# Minibinder mutants against a DUF4399 domain-containing protein

The target is a DUF4399 domain-containing protein from Nitrospinota.

Target sequence: MKKFVQTSLLIPFLFAMGCAAQSGGMAGGEPPKVSAPAPQASVSQPGLTITQPRTMSDVPNEFEVCMDIQGYVVEPAKNGVNAGKGHHHLLVDVGLPADLSQPLAKDEHHIHMGDGSTCKTLKLDNGQHTITAVFAQGNHVPYNPPVTAAITVKVGPAS

Starting binder sequence: QSFLQLFFGFVPVLRRQAAKGDPEYVELYRELKRLEREVRRRGGTPEARRQFQRIFDRYYRRD

Predicted complex (target, then binder):
């Protein structure tokens, strides 16, 4: 009779807060180590960014909105639903729907960029507008958790 | 059931558009409601999925 012994070693990962031990520094030997990380000049968030226009900027009635996304691949909606891929929508003066299982509408407040473009020209009336970019799957349903960015712009006639 | 979630999630979206009175959206919504009766009776059959996809694509490909 042959016995199979399957040992599943579960190692509980203890997140021990390192004891803060205060020690007086003495000038001494230098241990070998890897390079220190470079300082960061700005914080980049993973996900979606509206790269233009800048939030709270003055823009003409016709202007371009551009997005950059990290961690996802932009493709046309006609490619269907593919994990980690999708296309942009722009929501003008409206927020995400409460039910993220619904596909985004397409209307005057919900701009569809289903060709896989990363920039879109908008024409808006004078005044302050909020623009929310949303990254959606090929079936126009947002990701969950949502992948979004938002800006506010001040729209007026070109001088 | 990703098909059924998508189908029933789209119904209120298209209803709202049809309520604005655009004749093309009104007709598209009527087609969707006829299909909804079949989907409620028989579920997401291959034919129902095909008909839904045609309605869905017509909505999003309009300009």
């Amino acid at each position: 009779m042959k016995k199979f012994v399957q040992t599943s070693l579960l190692i509980p990962f203890l997140f021990a807060m390192g004891c803060a031990a205060q020690s007086g520094g003495m000038a001494g030997g230098e241990p070998p180590k890897v390079s220190a990380p470079a300082p960061q000049a700005s914080v980049s968030q993973p996900g979606l960014t509206i790269t233009q226009p800048r939030t709270m900027s003055d823009v003409p009635n016709e202007f371009e909105v551009c997005m950059d996304i990290q961690g996802y691949v932009v493709e046309p909606a006609k490619n269907g639903v593919n994990a980690g891929k999708g296309h942009h929508h722009l929501l003008v003066d409206v927020g995400l729907p409460a039910d993220l299982s619904q596909p985004l509408a397409k209307d005057e407040h919900h701009i569809h960029m289903g060709d896989g473009s990363t920039c879109k020209t908008l024409k808006l009336d004078n005044g302050q507008h909020t623009i929310t970019a949303v990254f959606a799957q090929g079936n126009h349903v947002p990701y969950n958790p949502p992948v979004t960015a938002a800006i506010t712009v001040k729209v007026g006639p070109a001088s | 059931q990703s098909f059924l979630q998508l189908f029933f999630g789209f119904v209120p979206v298209l209803r709202r558009q049809a309520a604005k009175g655009d004749p093309e959206y009104v007709e598209l919504y009527r087609e969707l409601k006829r299909l909804e009766r079949e989907v409620r009776r028989r579920g997401g059959t291959p034919e129902a999925r095909r008909q839904f996809q045609r309605i869905f694509d017509r909505y999003y490909r309009r300009d």

Every structure and binding outcome described here is a computational prediction, not a measurement.

## Helix 1 beside target Gln102 and Pro103

The first mutant changes binder phenylalanine 10 to isoleucine, and its predicted affinity is far lower. Both side chains rest against target Pro103, so the contacts alone do not explain the drop. A flat aromatic ring probably covers the proline better than a branched aliphatic group. The starting design remains the parent sequence, the best so far and the basis for the next mutant.

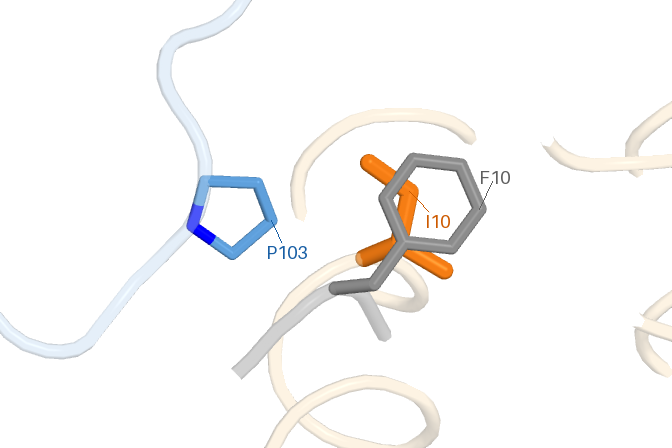
Binder phenylalanine 10 to isoleucine beside target Pro103, with the old side chain gray, the new one orange and the target blue. Dashes in these pictures mark polar contacts in a single prediction; the description keeps to bonds found in a majority of the models.

Changing proline 12 to glutamine is computed to be favorable, and this mutant becomes the parent sequence. Either residue only grazes target Gln102. Nearby, binder Val13 gains packing on target Pro103 and binder Arg16 gains a hydrogen bond to Gln102, while binder Lys20 loses its salt bridge to target Glu108. Proline disrupts helical hydrogen bonding, so its removal may let helix 1 settle better against the target.

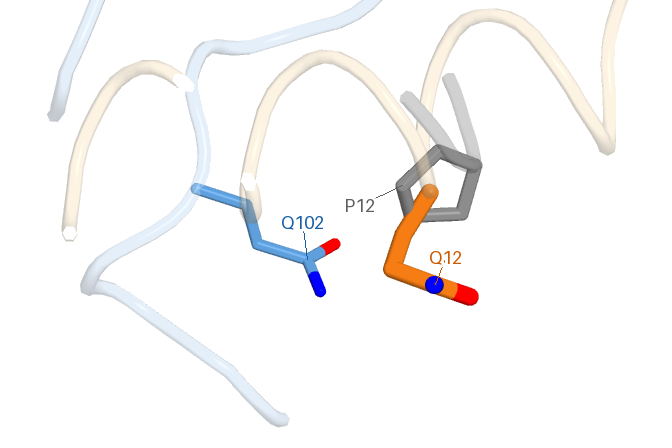
Binder proline 12 to glutamine, next to target Gln102.

## The chain ends

With arginine 62 changed to aspartate, the design is superior by the score, and the replacement is kept. Arg62 uses its backbone to hydrogen bond with target Lys106. Asp62 instead lies against target His112 and hydrogen bonds to it and to the backbone of target Gly114. A backbone bond to Lys106 also shifts from binder Tyr60 to Arg61. A short carboxylate seems well suited to this cluster of hydrogen bond donors.

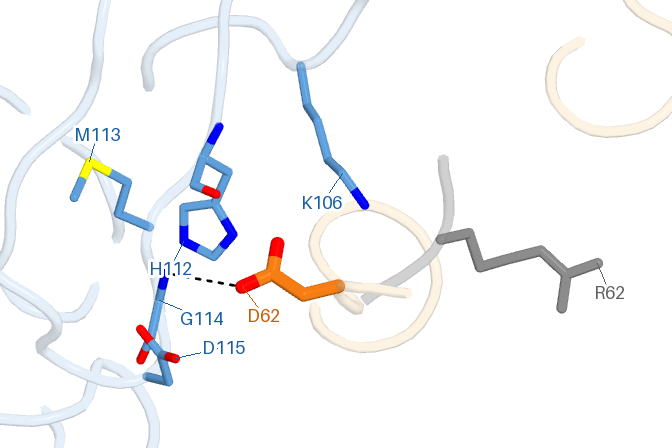
Binder arginine 62 to aspartate near target Lys106, His112 and Gly114, with the old binder laid onto the new pose.

A double mutant, arginine 61 to tyrosine and aspartate 62 to isoleucine, has far lower predicted affinity and is dropped. In the parent sequence, the Arg61 backbone bonds to target Lys106, and Asp62 engages target His112 and Gly114. The mutant cannot be placed reliably on the target. Isoleucine lacks aspartate's hydrogen bonding side chain, a plausible cause, but the effects of the two replacements cannot be separated.

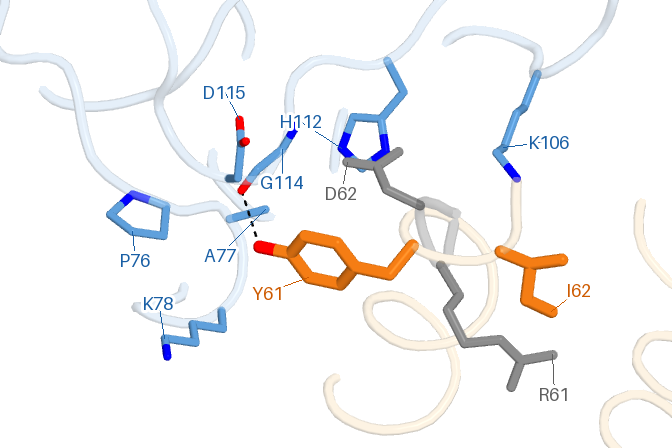
Binder arginine 61 to tyrosine and aspartate 62 to isoleucine, with target residues including Lys106, His112 and Gly114.

Predicted affinity is higher when glutamine 1 to methionine is paired with tyrosine 25 to valine, and both enter the parent sequence. Gln1 hydrogen bonds to the backbone of target Ser101, whereas Met1 nestles against Ser101 and target Val141. On helix 2, Tyr25 only brushes target Lys106, and Val25 has no lasting target contact. Binder Val13 adds packing on target Gln102, and binder Gln17 moves its packing from target Asp107 to Ala105. Methionine's nonpolar contact may help, though this pair does not show which replacement matters.

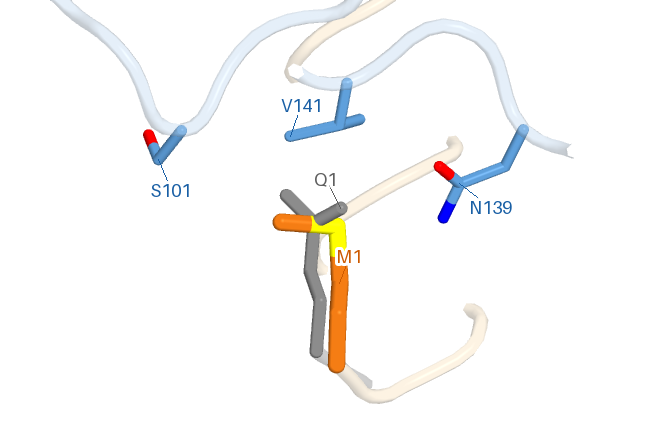
Binder glutamine 1 to methionine, with target Ser101, Asn139 and Val141.

## Helix 1 along the target loop from Gln102 to Asp107

Arginine 16 to glutamate leaves predicted affinity about the same and is not adopted. The hydrogen bond from Arg16 to target Gln102 disappears, and Glu16 finds no regular partner, while binder Gln17 regains packing on target Asp107. The arginine's bond appears dispensable, perhaps because water can satisfy the same groups.

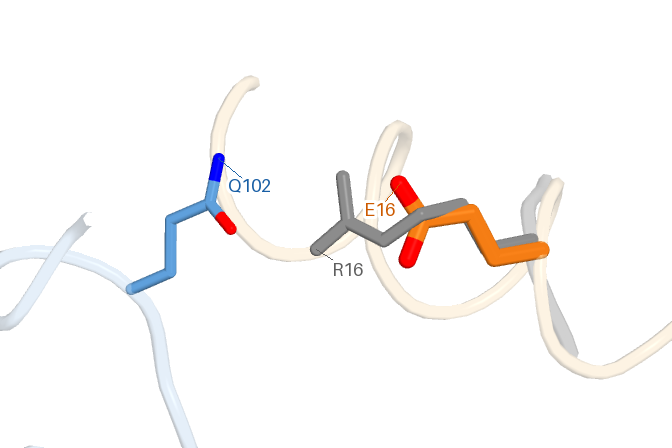
Binder arginine 16 to glutamate, beside target Gln102.

Changing glutamine 12 to arginine is computed to be neutral, so Gln12 stays. Both side chains make only glancing contact with target Gln102. Both also suit a helix, which fits the idea that the earlier gain here comes from removing proline.

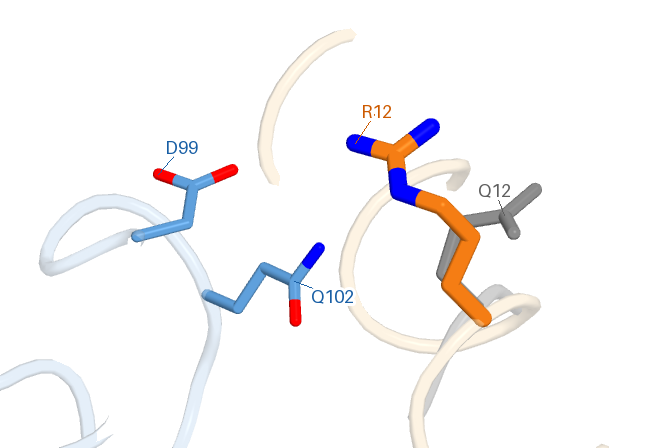
Binder glutamine 12 to arginine, with target Asp99 and Gln102.

The glycine 9 to alanine mutant is about level with the parent sequence by the score and is set aside. Gly9 skims target Gln102 and Pro103, while the added methyl group packs against Gln102. However, binder Met1 loses contact with target Val141, as does binder Leu6 with target Asn139. The gain and losses may cancel.

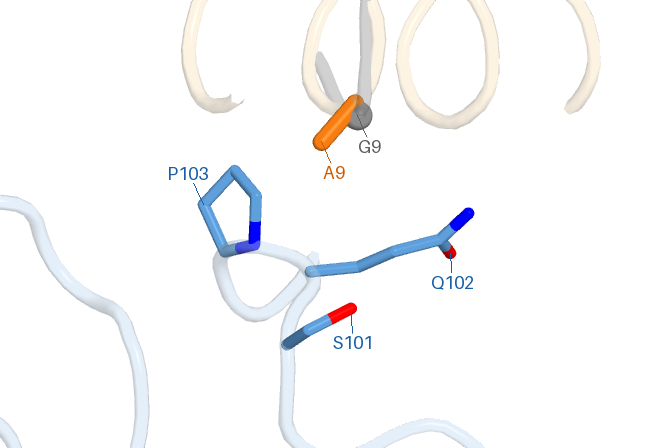
Binder glycine 9 to alanine, facing target Ser101, Gln102 and Pro103.

Predicted affinity hardly moves on changing valine 13 to methionine, and valine is retained. Val13 sits against target Gln102, Pro103 and Ala105. Met13 covers target Leu104 and Ala105, and binder Gln12 gains a hydrogen bond to Gln102. This stretch of loop apparently accepts either hydrophobic shape.

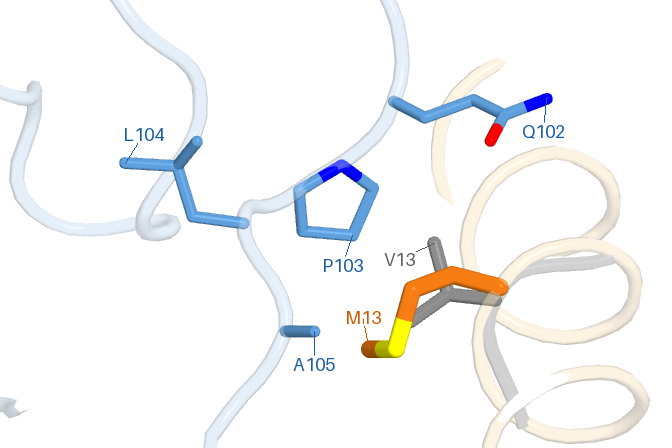
Binder valine 13 to methionine, along target Gln102 through Ala105.

Glutamine 17 to serine also makes little computed difference and is not carried forward. Gln17 leans on target Ala105 and hydrogen bonds to target Asp107, while the shorter serine scarcely reaches Ala105. The glutamine's contacts seem to add little net benefit.

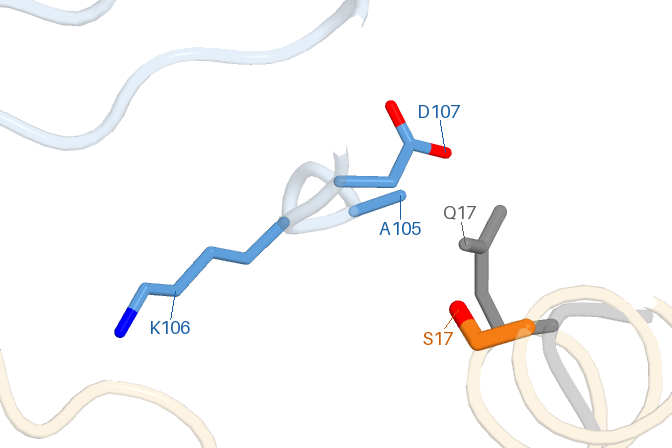
Binder glutamine 17 to serine, with target Ala105, Lys106 and Asp107.

## Helix 3 and the binder's N-terminal region

Combining glycine 9 to glutamine with tyrosine 60 to glutamine is computed to be strongly unfavorable, and the parent sequence stands. Gly9 has little contact to lose, but Tyr60 packs against target Lys106, His112 and His140. It also hydrogen bonds to the backbone of target Leu104 and, through its own backbone, to His112. The mutant yields no trustworthy bound arrangement. Loss of the ring and its hydroxyl is a likely cause, since position 9 tolerates alanine, but neither glutamine is tested alone.

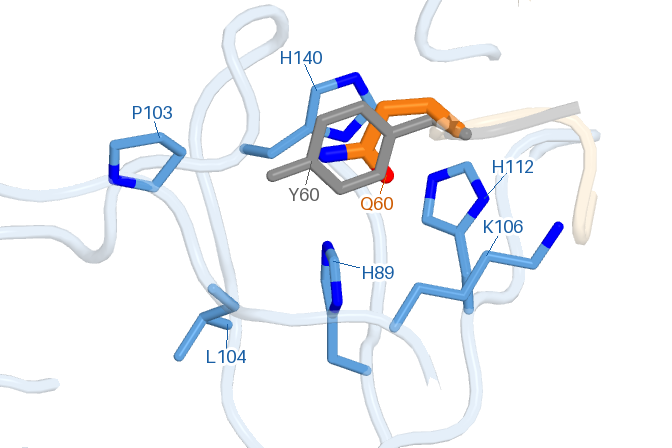
Binder tyrosine 60 to glutamine near target Leu104, Lys106, His112 and His140, with the mutant laid onto the earlier design's pose.

Methionine 1 to glutamine together with glutamine 53 to glutamate gives about the same predicted affinity, and neither is kept. Position 1 trades packing on target Ser101 and Val141 for its original hydrogen bond to the Ser101 backbone. Position 53 makes no consistent target contact with either side chain. This result cautions against crediting methionine alone for the earlier gain.

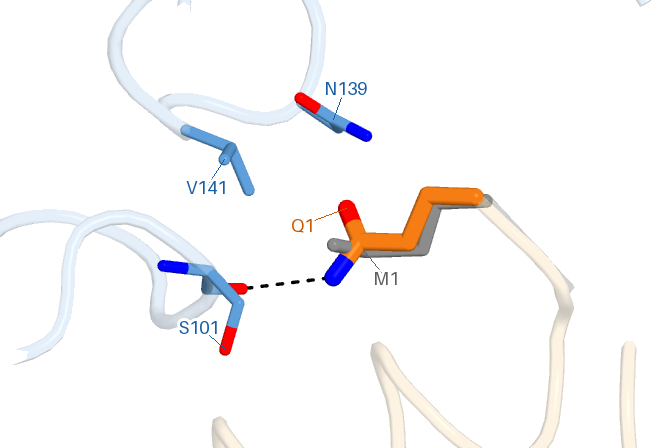
Binder methionine 1 to glutamine, near target Ser101, Asn139 and Val141.

## The target-facing side of helix 1

The mutant carrying glutamine 12 to arginine and valine 13 to alanine is far inferior by the score and is discarded. Position 12 still just grazes target Gln102, but Ala13 loses valine's packing on target Gln102, Pro103 and Ala105. Binder Leu6, Phe10 and Arg16 also lose their respective contacts with target Asn139, Pro103 and Gln102, although the backbone of binder Tyr59 gains a bond to target Lys106. Since Arg12 alone is neutral, alanine is the probable cause, seemingly too small to support the surrounding packing.

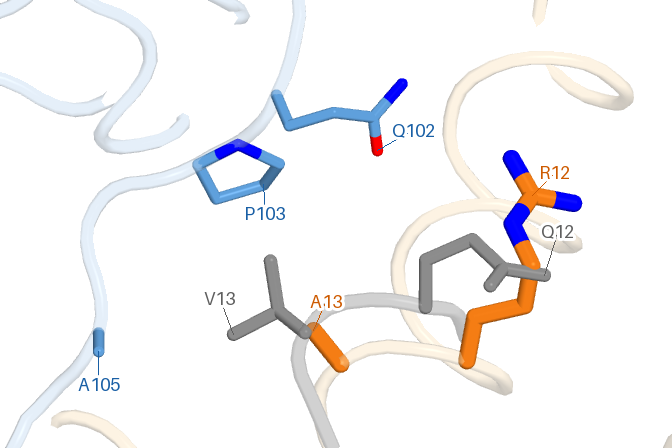
Binder glutamine 12 to arginine and valine 13 to alanine, with target Gln102, Pro103 and Ala105.

Changing lysine 20 to tyrosine has no clear effect on predicted affinity, so lysine remains. Its salt bridge with target Asp107 is lost, and tyrosine forms no stable contact in its place. The charge pair may be worth little, as is common for salt bridges exposed to water.

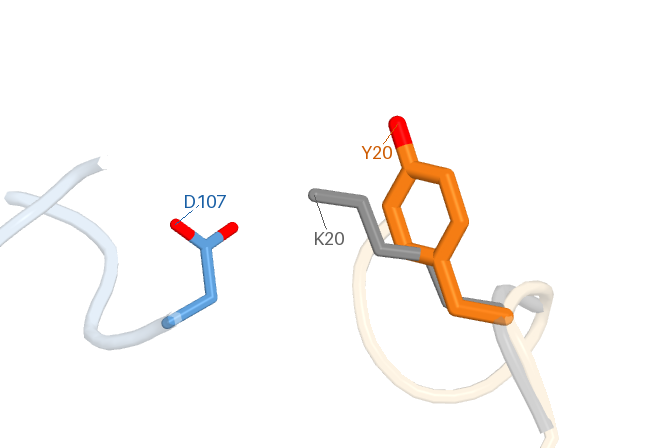
Binder lysine 20 to tyrosine, beside target Asp107.

For phenylalanine 10 to tyrosine, predicted affinity is lower, and the parent sequence is unchanged. Both rings lie on target Pro103, so the contacts offer no direct explanation. The hydroxyl may be awkward to accommodate, while keeping the ring could explain why the penalty is smaller than with isoleucine.

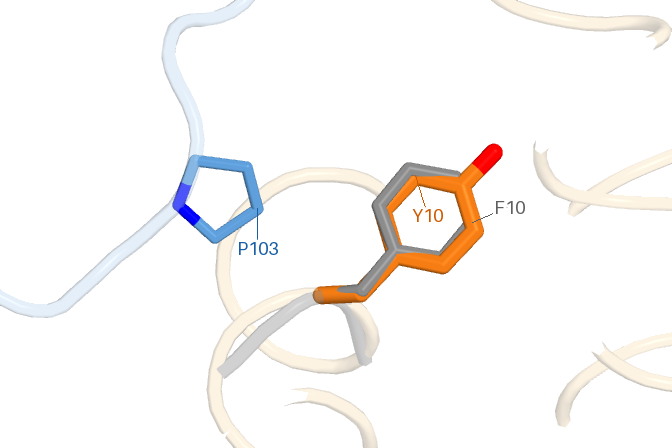
Binder phenylalanine 10 to tyrosine, against target Pro103.

Glycine 9 to lysine comes out about even by the score and is not retained. Where glycine hardly meets the target, Lys9 forms a salt bridge with target Asp99, hydrogen bonds to target Ser101, and packs along Ser101 and Gln102. Binder Leu6 loses contact with target Asn139, as it does with Ala9. That loss and the cost of ordering a flexible side chain may offset the new contacts.

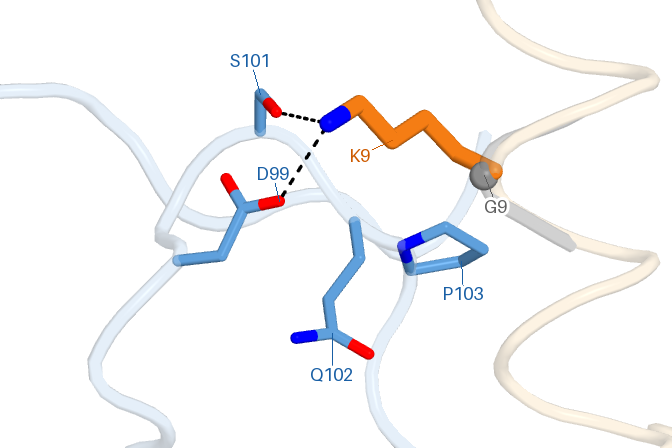
Binder glycine 9 to lysine, with target Asp99, Ser101, Gln102 and Pro103.

## The whole interface

The best design carries glutamine 1 to methionine, proline 12 to glutamine, tyrosine 25 to valine and arginine 62 to aspartate. Its predicted affinity is far higher than that of the starting design, and its interface is modelled with confidence.

Final binder sequence: MSFLQLFFGFVQVLRRQAAKGDPEVVELYRELKRLEREVRRRGGTPEARRQFQRIFDRYYRDD

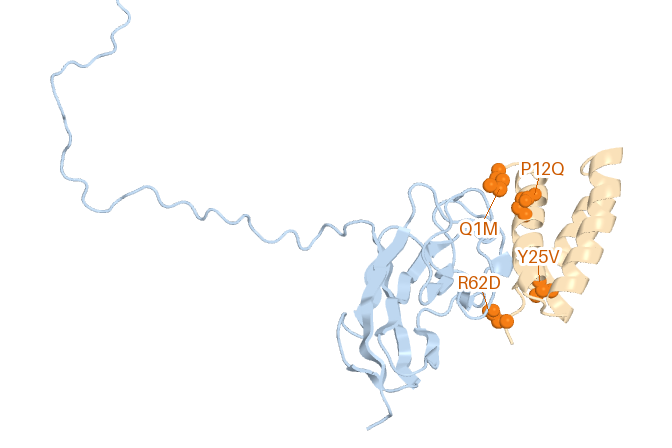
The final complex, with the target pale blue, the binder pale orange and side chains that differ from the start as orange spheres.

The predictions favor a binder that covers target Pro103 and its neighboring loop residues with hydrophobic side chains, here Leu6, Phe10, Val13 and Phe56. Binder position 10 does best with phenylalanine, and position 13 with a nonpolar residue such as valine or methionine. Around target Lys106 and His112, the modelled interface relies on binder Tyr59 and Tyr60 for ring packing and hydrogen bonds, and favors a short acidic residue at position 62. The roles of Leu6, Phe56 and Tyr59 are inferred from contacts only.

Binder positions 9, 16, 17 and 20 tolerate the single replacements tried, and extra polar contacts there bring no clear predicted gain. The predictions argue against isoleucine or tyrosine at 10, proline at 12 and alanine at 13. On the less direct evidence of double mutants, they also discourage giving up Tyr60 or making positions 61 and 62 hydrophobic together.